# Changing a minibinder against a RelE/ParE family toxin

The starting design is a 72-residue minibinder that lays two helices against its target, a type II toxin-antitoxin system RelE/ParE family toxin from Hyphomicrobiales. All structures here are computed models, and the binding outcomes are predicted from them, not measured.

Starting design: MSFIERGFEILDEIEEEIDEFGNELQERGEELLDEGMEEEAERLFELWASVVMRMISVVGDLMEVLMELESQ

Target: MTKKTYFNPRWDGASIPKRHWHFHRQLLIRYRIVLGPGDFSEMLHDIRHGYAKLIEMRTKKMAIYSVRIYRFDERIYVLSDGRDVFTAWPPSKRLNEKRRALRLDADD

Folding the sequences together gives this model.
């Protein structure tokens, strides 16, 4: 990835709905990822169809999900209501441990 | 730096600060849960959902205004 360090709606947002600008900005800041064609749609597909792992609820409707960005072989955390994505959530040791614990339970 | 460019930079920084405050609210809510203070934790999570996310939406609206001004 180039030296881009922030999302600028002026240059980057022409083809991105306003409601997703914050997500793309946070993704760049927190993960240094800039999505390519089709990456956002794949992420939404995984969330909507149950391929993304729900880590924990934060409100009555919103939860932190773990999703994979296949182009970069990267895993990120996102805040979502199961249909749309609102922000890229900061990674942490606690979330990583919780994600791994859920995977081990499934393997049992 | 133009007025428009400075405006985008300022709004970007404001949104980041709002989001970081929201993260602090979430972490504090987690601490309260660990202390058994469930009602207090719920209030912080509700504050985050009702106020912080709304503030982020307003920042986006202002950026849209700047884009409109730039196109004139």
């Amino acid at each position: 990835m180039t030296k881009k360090t922030y999302f600028n709606p002026r240059w980057d947002g022409a083809s991105i709905p306003k409601r997703h600008w914050h997500f793309h900005r946070q993704l760049l800041i927190r993960y240094r990822i800039v999505l390519g064609p089709g990456d956002f749609s794949e992420m939404l597909h995984d969330i909507r169809h149950g391929y993304a792992k729900l880590i924990e609820m934060r409100t009555k409707k919103m939860a932190i999900y773990s999703v994979r960005i296949y182009r970069f072989d990267e895993r990120i955390y996102v805040l979502s209501d199961g249909r749309d994505v609102f922000t890229a959530w900061p990674p942490s040791k606690r979330l990583n441990e919780k994600r791994r614990a859920l995977r081990l339970d499934a393997d049992d | 730096m133009s007025f428009i460019e400075r405006g985008f930079e300022i709004l970007d920084e404001i949104e980041e600060e709002i989001d970081e405050f929201g993260n602090e609210l979430q972490e504090r809510g987690e601490e309260l849960l660990d202390e058994g203070m469930e009602e207090e934790a719920e209030r912080l999570f509700e504050l985050w959902a009702s106020v912080v996310m709304r503030m982020i939406s307003v920042v986006g609206d202002l950026m849209e205004v700047l884009m409109e001004l730039e196109s004139q």

On binder helix 1, acidic E5, D12, E15 and E30 pair with target arginines. On helix 2, W48, M53 and I56 rest against the target's L79, W89, F86 and H22, while D61 and E64 pair with its K18. Each mutant is built on the incumbent, the best design so far, and compared with it.

## D19Y

What happens when D19, which only grazes the target's H22, Q26 and R30 from helix 1, becomes tyrosine?

The modelled interaction gets weaker, and the starting design stays. The tyrosine cannot be placed reliably, so contacts offer no explanation, though losing a negative charge near R30 may matter.

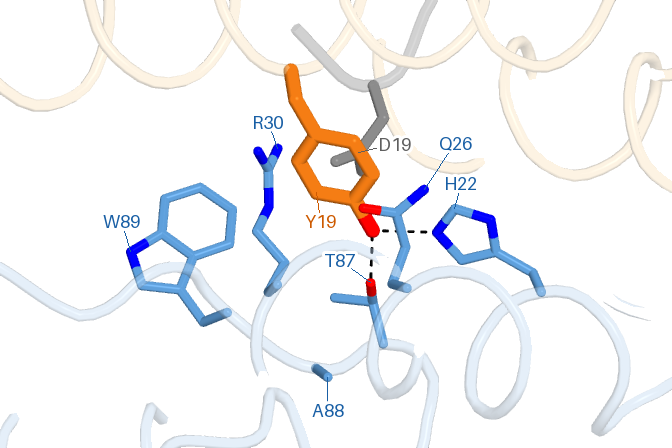
D19Y, with the old side chain in gray, the new in orange, and target residues including H22, Q26 and R30 in blue. Here and below, any dashes link polar atoms that lie close in one sampled model; the discussion ignores those that don't recur across predictions.

## G60N

G60 on helix 2 scarcely reaches the target's K18 and W21. How does asparagine fare there?

This mutant scores above the starting design and becomes the incumbent. N60 settles against both residues, probably filling space that glycine, with no side chain, leaves empty.

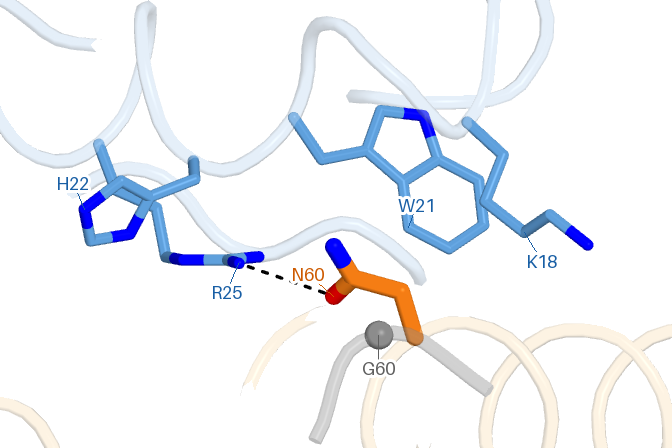
G60N beside target K18, W21, H22 and R25.

## W48Y

What if tyrosine replaces W48, which now lies against the target's L79, T87 and W89 from helix 2?

The modelled interaction gets much stronger, and Y48 is carried forward. It keeps L79 and T87 but leaves W89 in this model, while binder M53 gains target M62 and binder M63 gains target W21. The smaller ring may let the helix seat more comfortably.

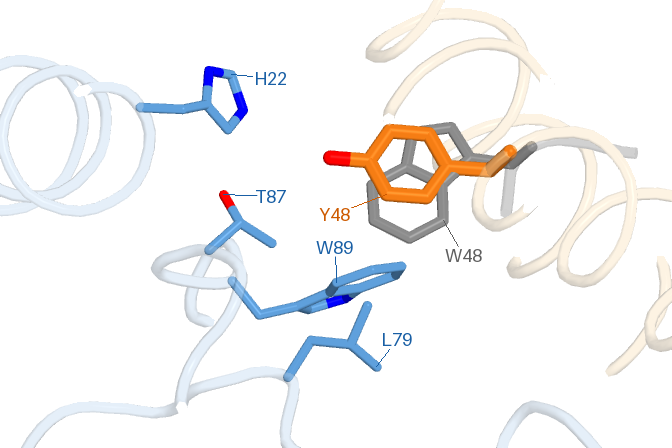
W48Y among target H22, L79, T87 and W89.

## Q26L and N60V

Binder Q26 hydrogen bonds to target R30 and touches W89; binder N60 bonds to the backbone of target K18 and touches W21. What do leucine at 26 and valine at 60 do?

The pair scores far below the incumbent and is dropped. L26 meets target W89 and P90, and V60 meets K18 and W21, but neither side chain can hydrogen bond. That loss is a likely cause, along with lost salt bridges to target R10 and R58, though the two changes cannot be separated.

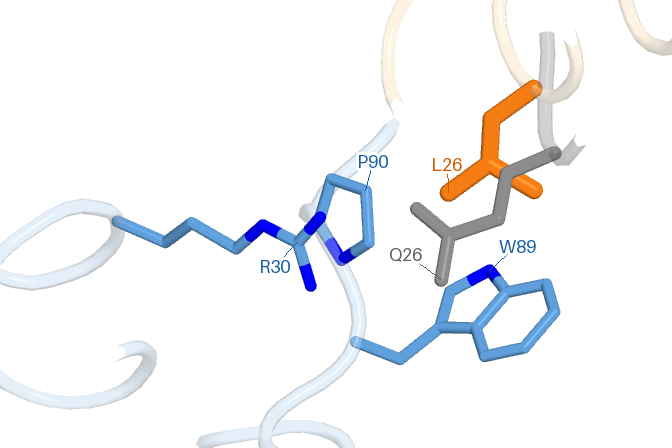
Q26L with target R30, W89 and P90.

## F8W

On helix 1, F8 leans on the target's R10. How does the larger tryptophan compare?

The modelled interaction becomes much weaker, so F8 stays. W8 lies against target Y6 instead, and binder E5 loses its salt bridge to R10. The bulkier ring seems to unsettle this end of the helix.

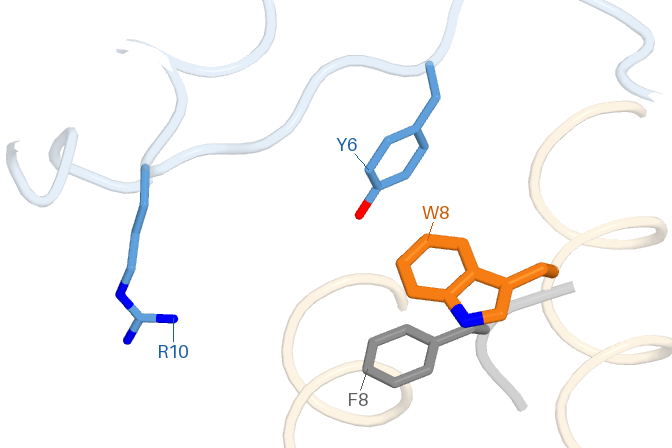
F8W near target Y6 and R10.

## I56F

What follows when I56, which sits against the target's H22 from helix 2, becomes phenylalanine?

The mutant scores below the incumbent and is set aside. F56 still meets H22, but binder M53 shifts from target M62 to H22, suggesting that the ring disturbs nearby packing.

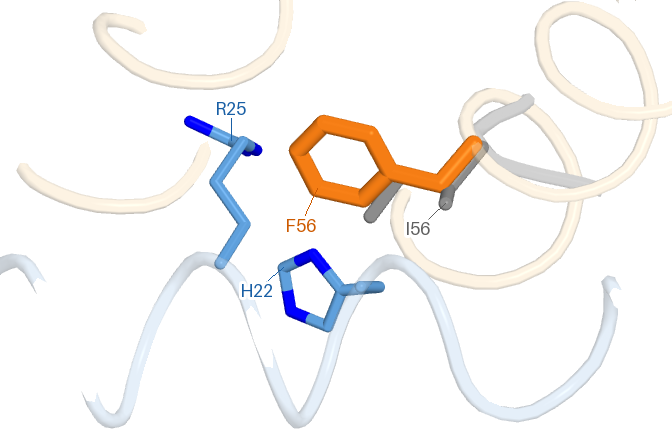
I56F beside target H22 and R25.

## E9Q and N23M

On helix 1, E9 has no lasting contact with the target, and N23 hydrogen bonds to target R30. What comes of glutamine at 9 with methionine at 23?

Together they make the modelled interaction stronger, and both enter the incumbent. Q9 also has no lasting contact, while M23 lies on the target loop residues W89 and P90. Binder D12 gains a salt bridge to target R25, and binder E15 a hydrogen bond to target H22. Methionine's flexible, nonpolar chain plausibly suits the loop's rings, but neither change is tested alone.

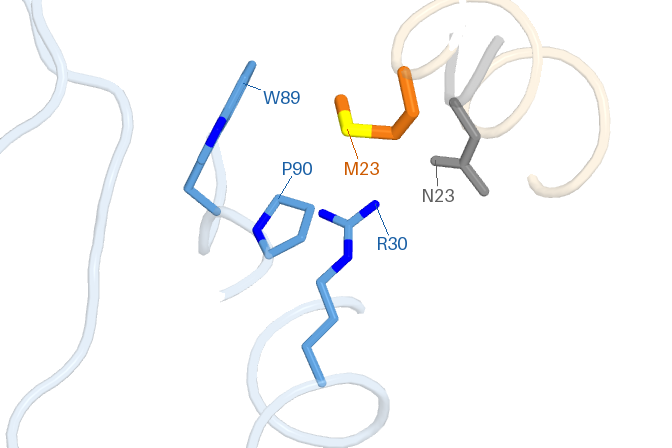
N23M with target R30, W89 and P90.

## Q26N

Binder Q26 now hydrogen bonds to target R58 and touches W89. Does shortening it to asparagine matter?

The mutant scores about level with the incumbent, which keeps Q26. N26 makes the same contacts, so an amide of either length appears to serve.

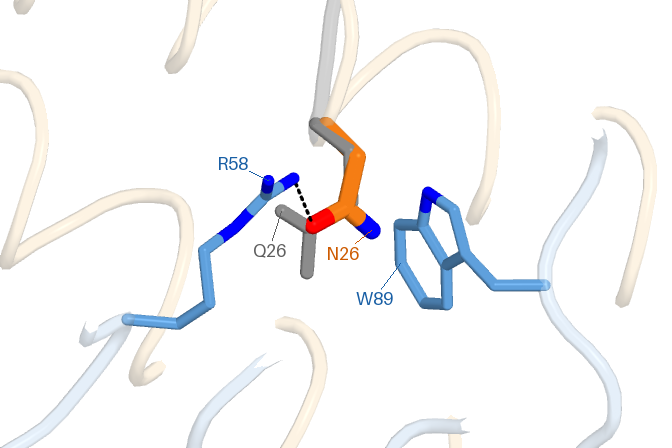
Q26N beside target R58 and W89.

## A49E

A49 on helix 2 just brushes the target's T59. What does glutamate do in its place?

The modelled interaction is essentially unchanged, and A49 remains. E49 hydrogen bonds to T59 and touches target M62. The cost of drawing a charged group out of water may cancel those gains.

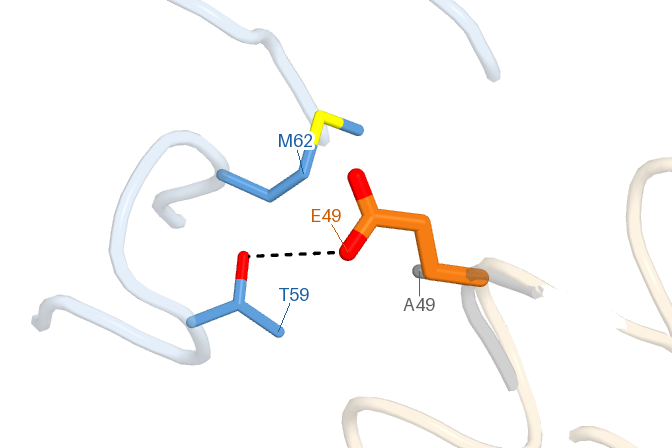
A49E near target T59 and M62.

## E15N

E15 on helix 1 lies against the target's H22 and R25, with a hydrogen bond to the first and a salt bridge to the second. How does asparagine compare?

It scores below the incumbent and is not kept. N15 retains the hydrogen bond and still touches R25, but loses the salt bridge and the packing against H22. Both reach and charge could contribute.

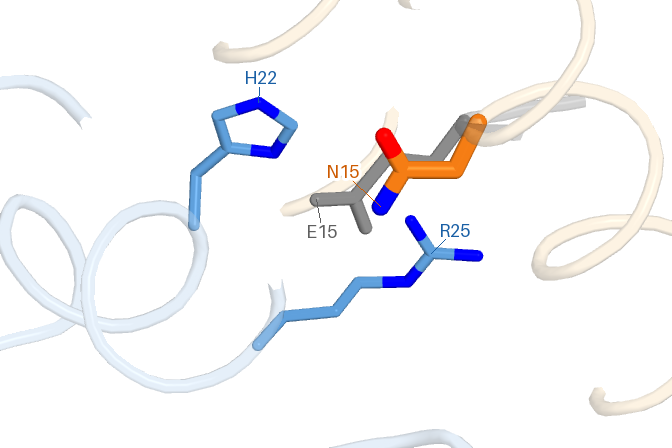
E15N with target H22 and R25.

## M23N and N60G

Binder M23 rests on target W89 and P90, while binder N60 engages target W21 and the K18 backbone. What if both return to their starting residues?

The modelled interaction gets far weaker, so the incumbent stands. N23 trades the loop for a hydrogen bond to target R30, and G60 hardly reaches K18 or W21. The surrendered contacts look valuable, though this mutant does not show each position's share.

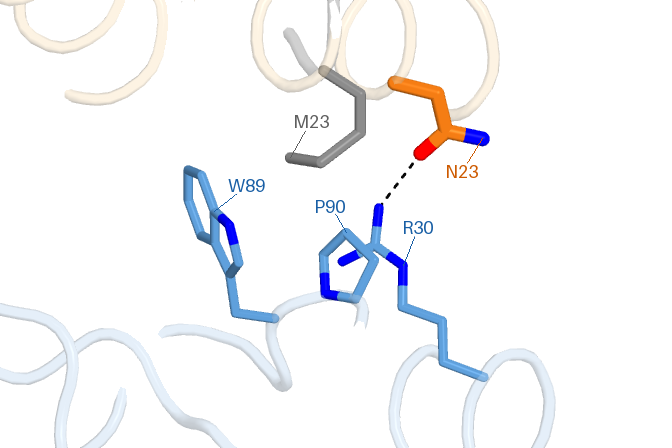
M23N near target R30, W89 and P90.

## I56Y

With binder I56 still against target H22, how does tyrosine fare there?

The mutant scores below the incumbent, and I56 stays. Y56 touches H22, but binder E15 and D19 lose contacts with that histidine. As with phenylalanine, an aromatic ring probably crowds the site.

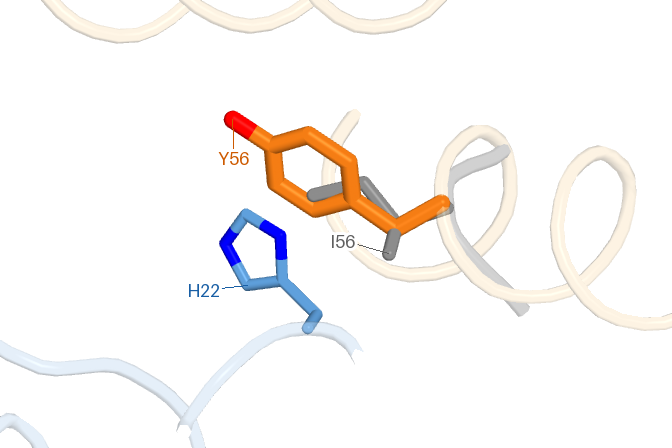
I56Y beside target H22.

## D12Q and Q26N

Binder D12 touches and hydrogen bonds to target Y6, and holds R25 through a salt bridge and a backbone hydrogen bond. Binder Q26 meets target R58 and W89. What happens with glutamine at 12 and asparagine at 26?

The modelled interaction holds about steady, and neither change is adopted. Q12 keeps only the packing against Y6, while N26 preserves the contacts of Q26. Since Q26N alone is also neutral, the polar contacts of D12 appear dispensable here.

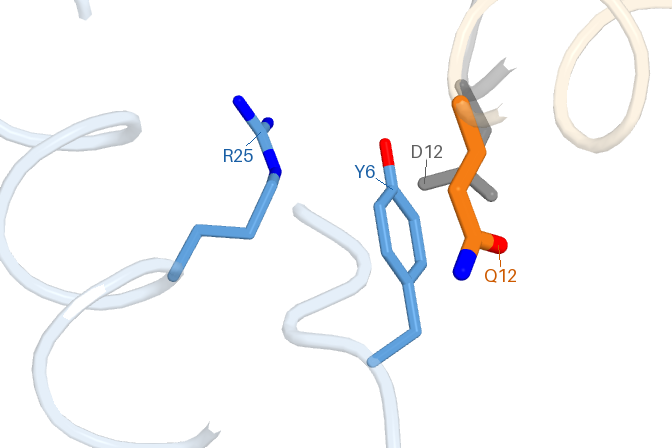
D12Q with target Y6 and R25.

## E15D

Binder E15 spans the target's H22 and R25. What about aspartate, with the same charge on a shorter chain?

The modelled interaction weakens, and E15 is retained. D15 keeps the hydrogen bond and salt bridge but, like asparagine, no longer lies against H22. This points to the length of glutamate as important.

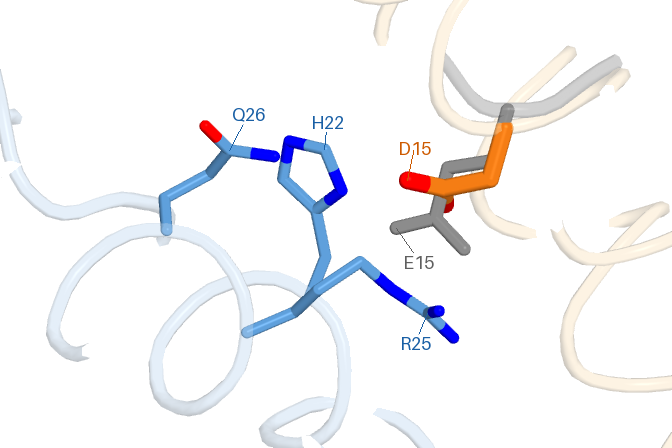
E15D near target H22, R25 and Q26.

## M23R and L33F

On helix 1, M23 covers target W89 and P90, and L33 skims target E56 and R94. What do arginine at 23 and phenylalanine at 33 bring?

This mutant scores far below the incumbent and is discarded. R23 leaves the loop and sits near the positive target R30, while F33 finds no stable partner. Lost packing and charge repulsion at 23 are plausible causes, but F33 may contribute.

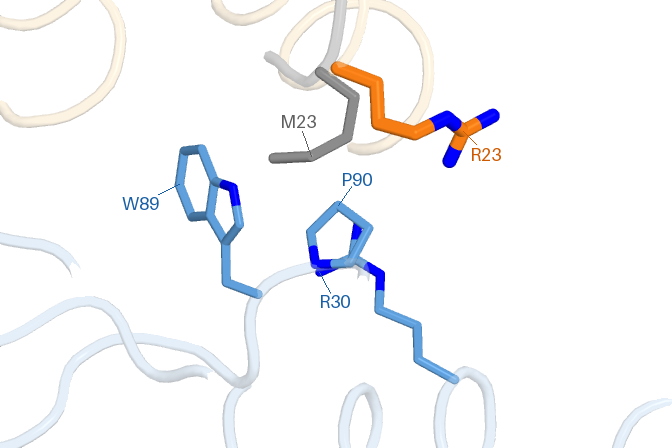
M23R beside target R30, W89 and P90.

## E15A

What happens when binder E15, bonded to target H22 and R25, is trimmed to alanine?

The modelled interaction gets much weaker, and the incumbent holds. A15 only touches R25, and binder F8 moves from target R10 to Y6. Asparagine and aspartate at least keep the hydrogen bond to H22, which may explain their smaller losses.

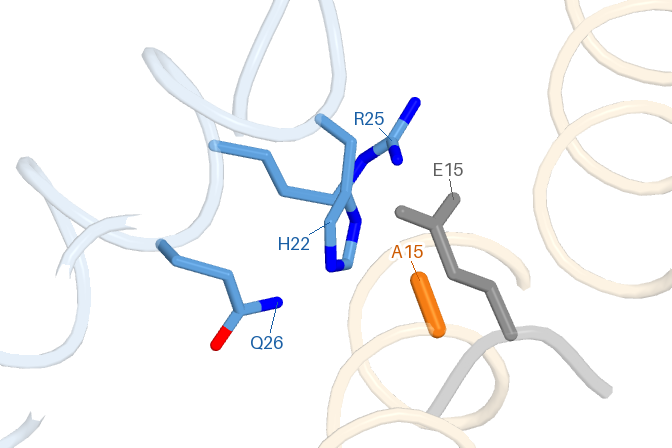
E15A with target H22, R25 and Q26.

## The final design and what the target wants

The best design carries E9Q, N23M, W48Y and G60N. It scores far above the start, and its interface is predicted with confidence.

Final design: MSFIERGFQILDEIEEEIDEFGMELQERGEELLDEGMEEEAERLFELYASVVMRMISVVNDLMEVLMELESQ

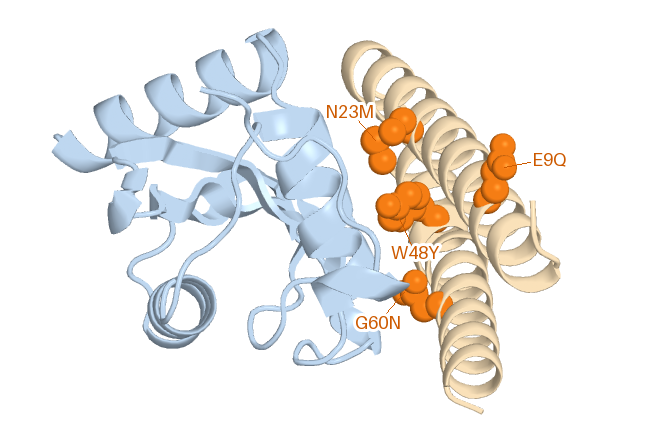
The final complex, with the target in pale blue, the binder in pale orange and side chains that differ from the start as orange spheres.

Along binder helix 1, the predictions favor phenylalanine over tryptophan at 8, and glutamate at 15, long enough to lie against target H22 while pairing with R25. Paired changes suggest a nonpolar methionine at 23 for target W89 and P90, and an amide rather than leucine at 26. Along helix 2, they favor tyrosine at 48 against target L79, isoleucine at 56 against H22, and asparagine at 60 for W21 and the K18 backbone.

The predictions argue against shortening binder residue 15, tyrosine at 19, aromatic rings at 56 and, less certainly, a positive charge at 23. Positions 12 and 49 tolerate the changes tried, so an extra polar contact does not by itself mean stronger predicted binding.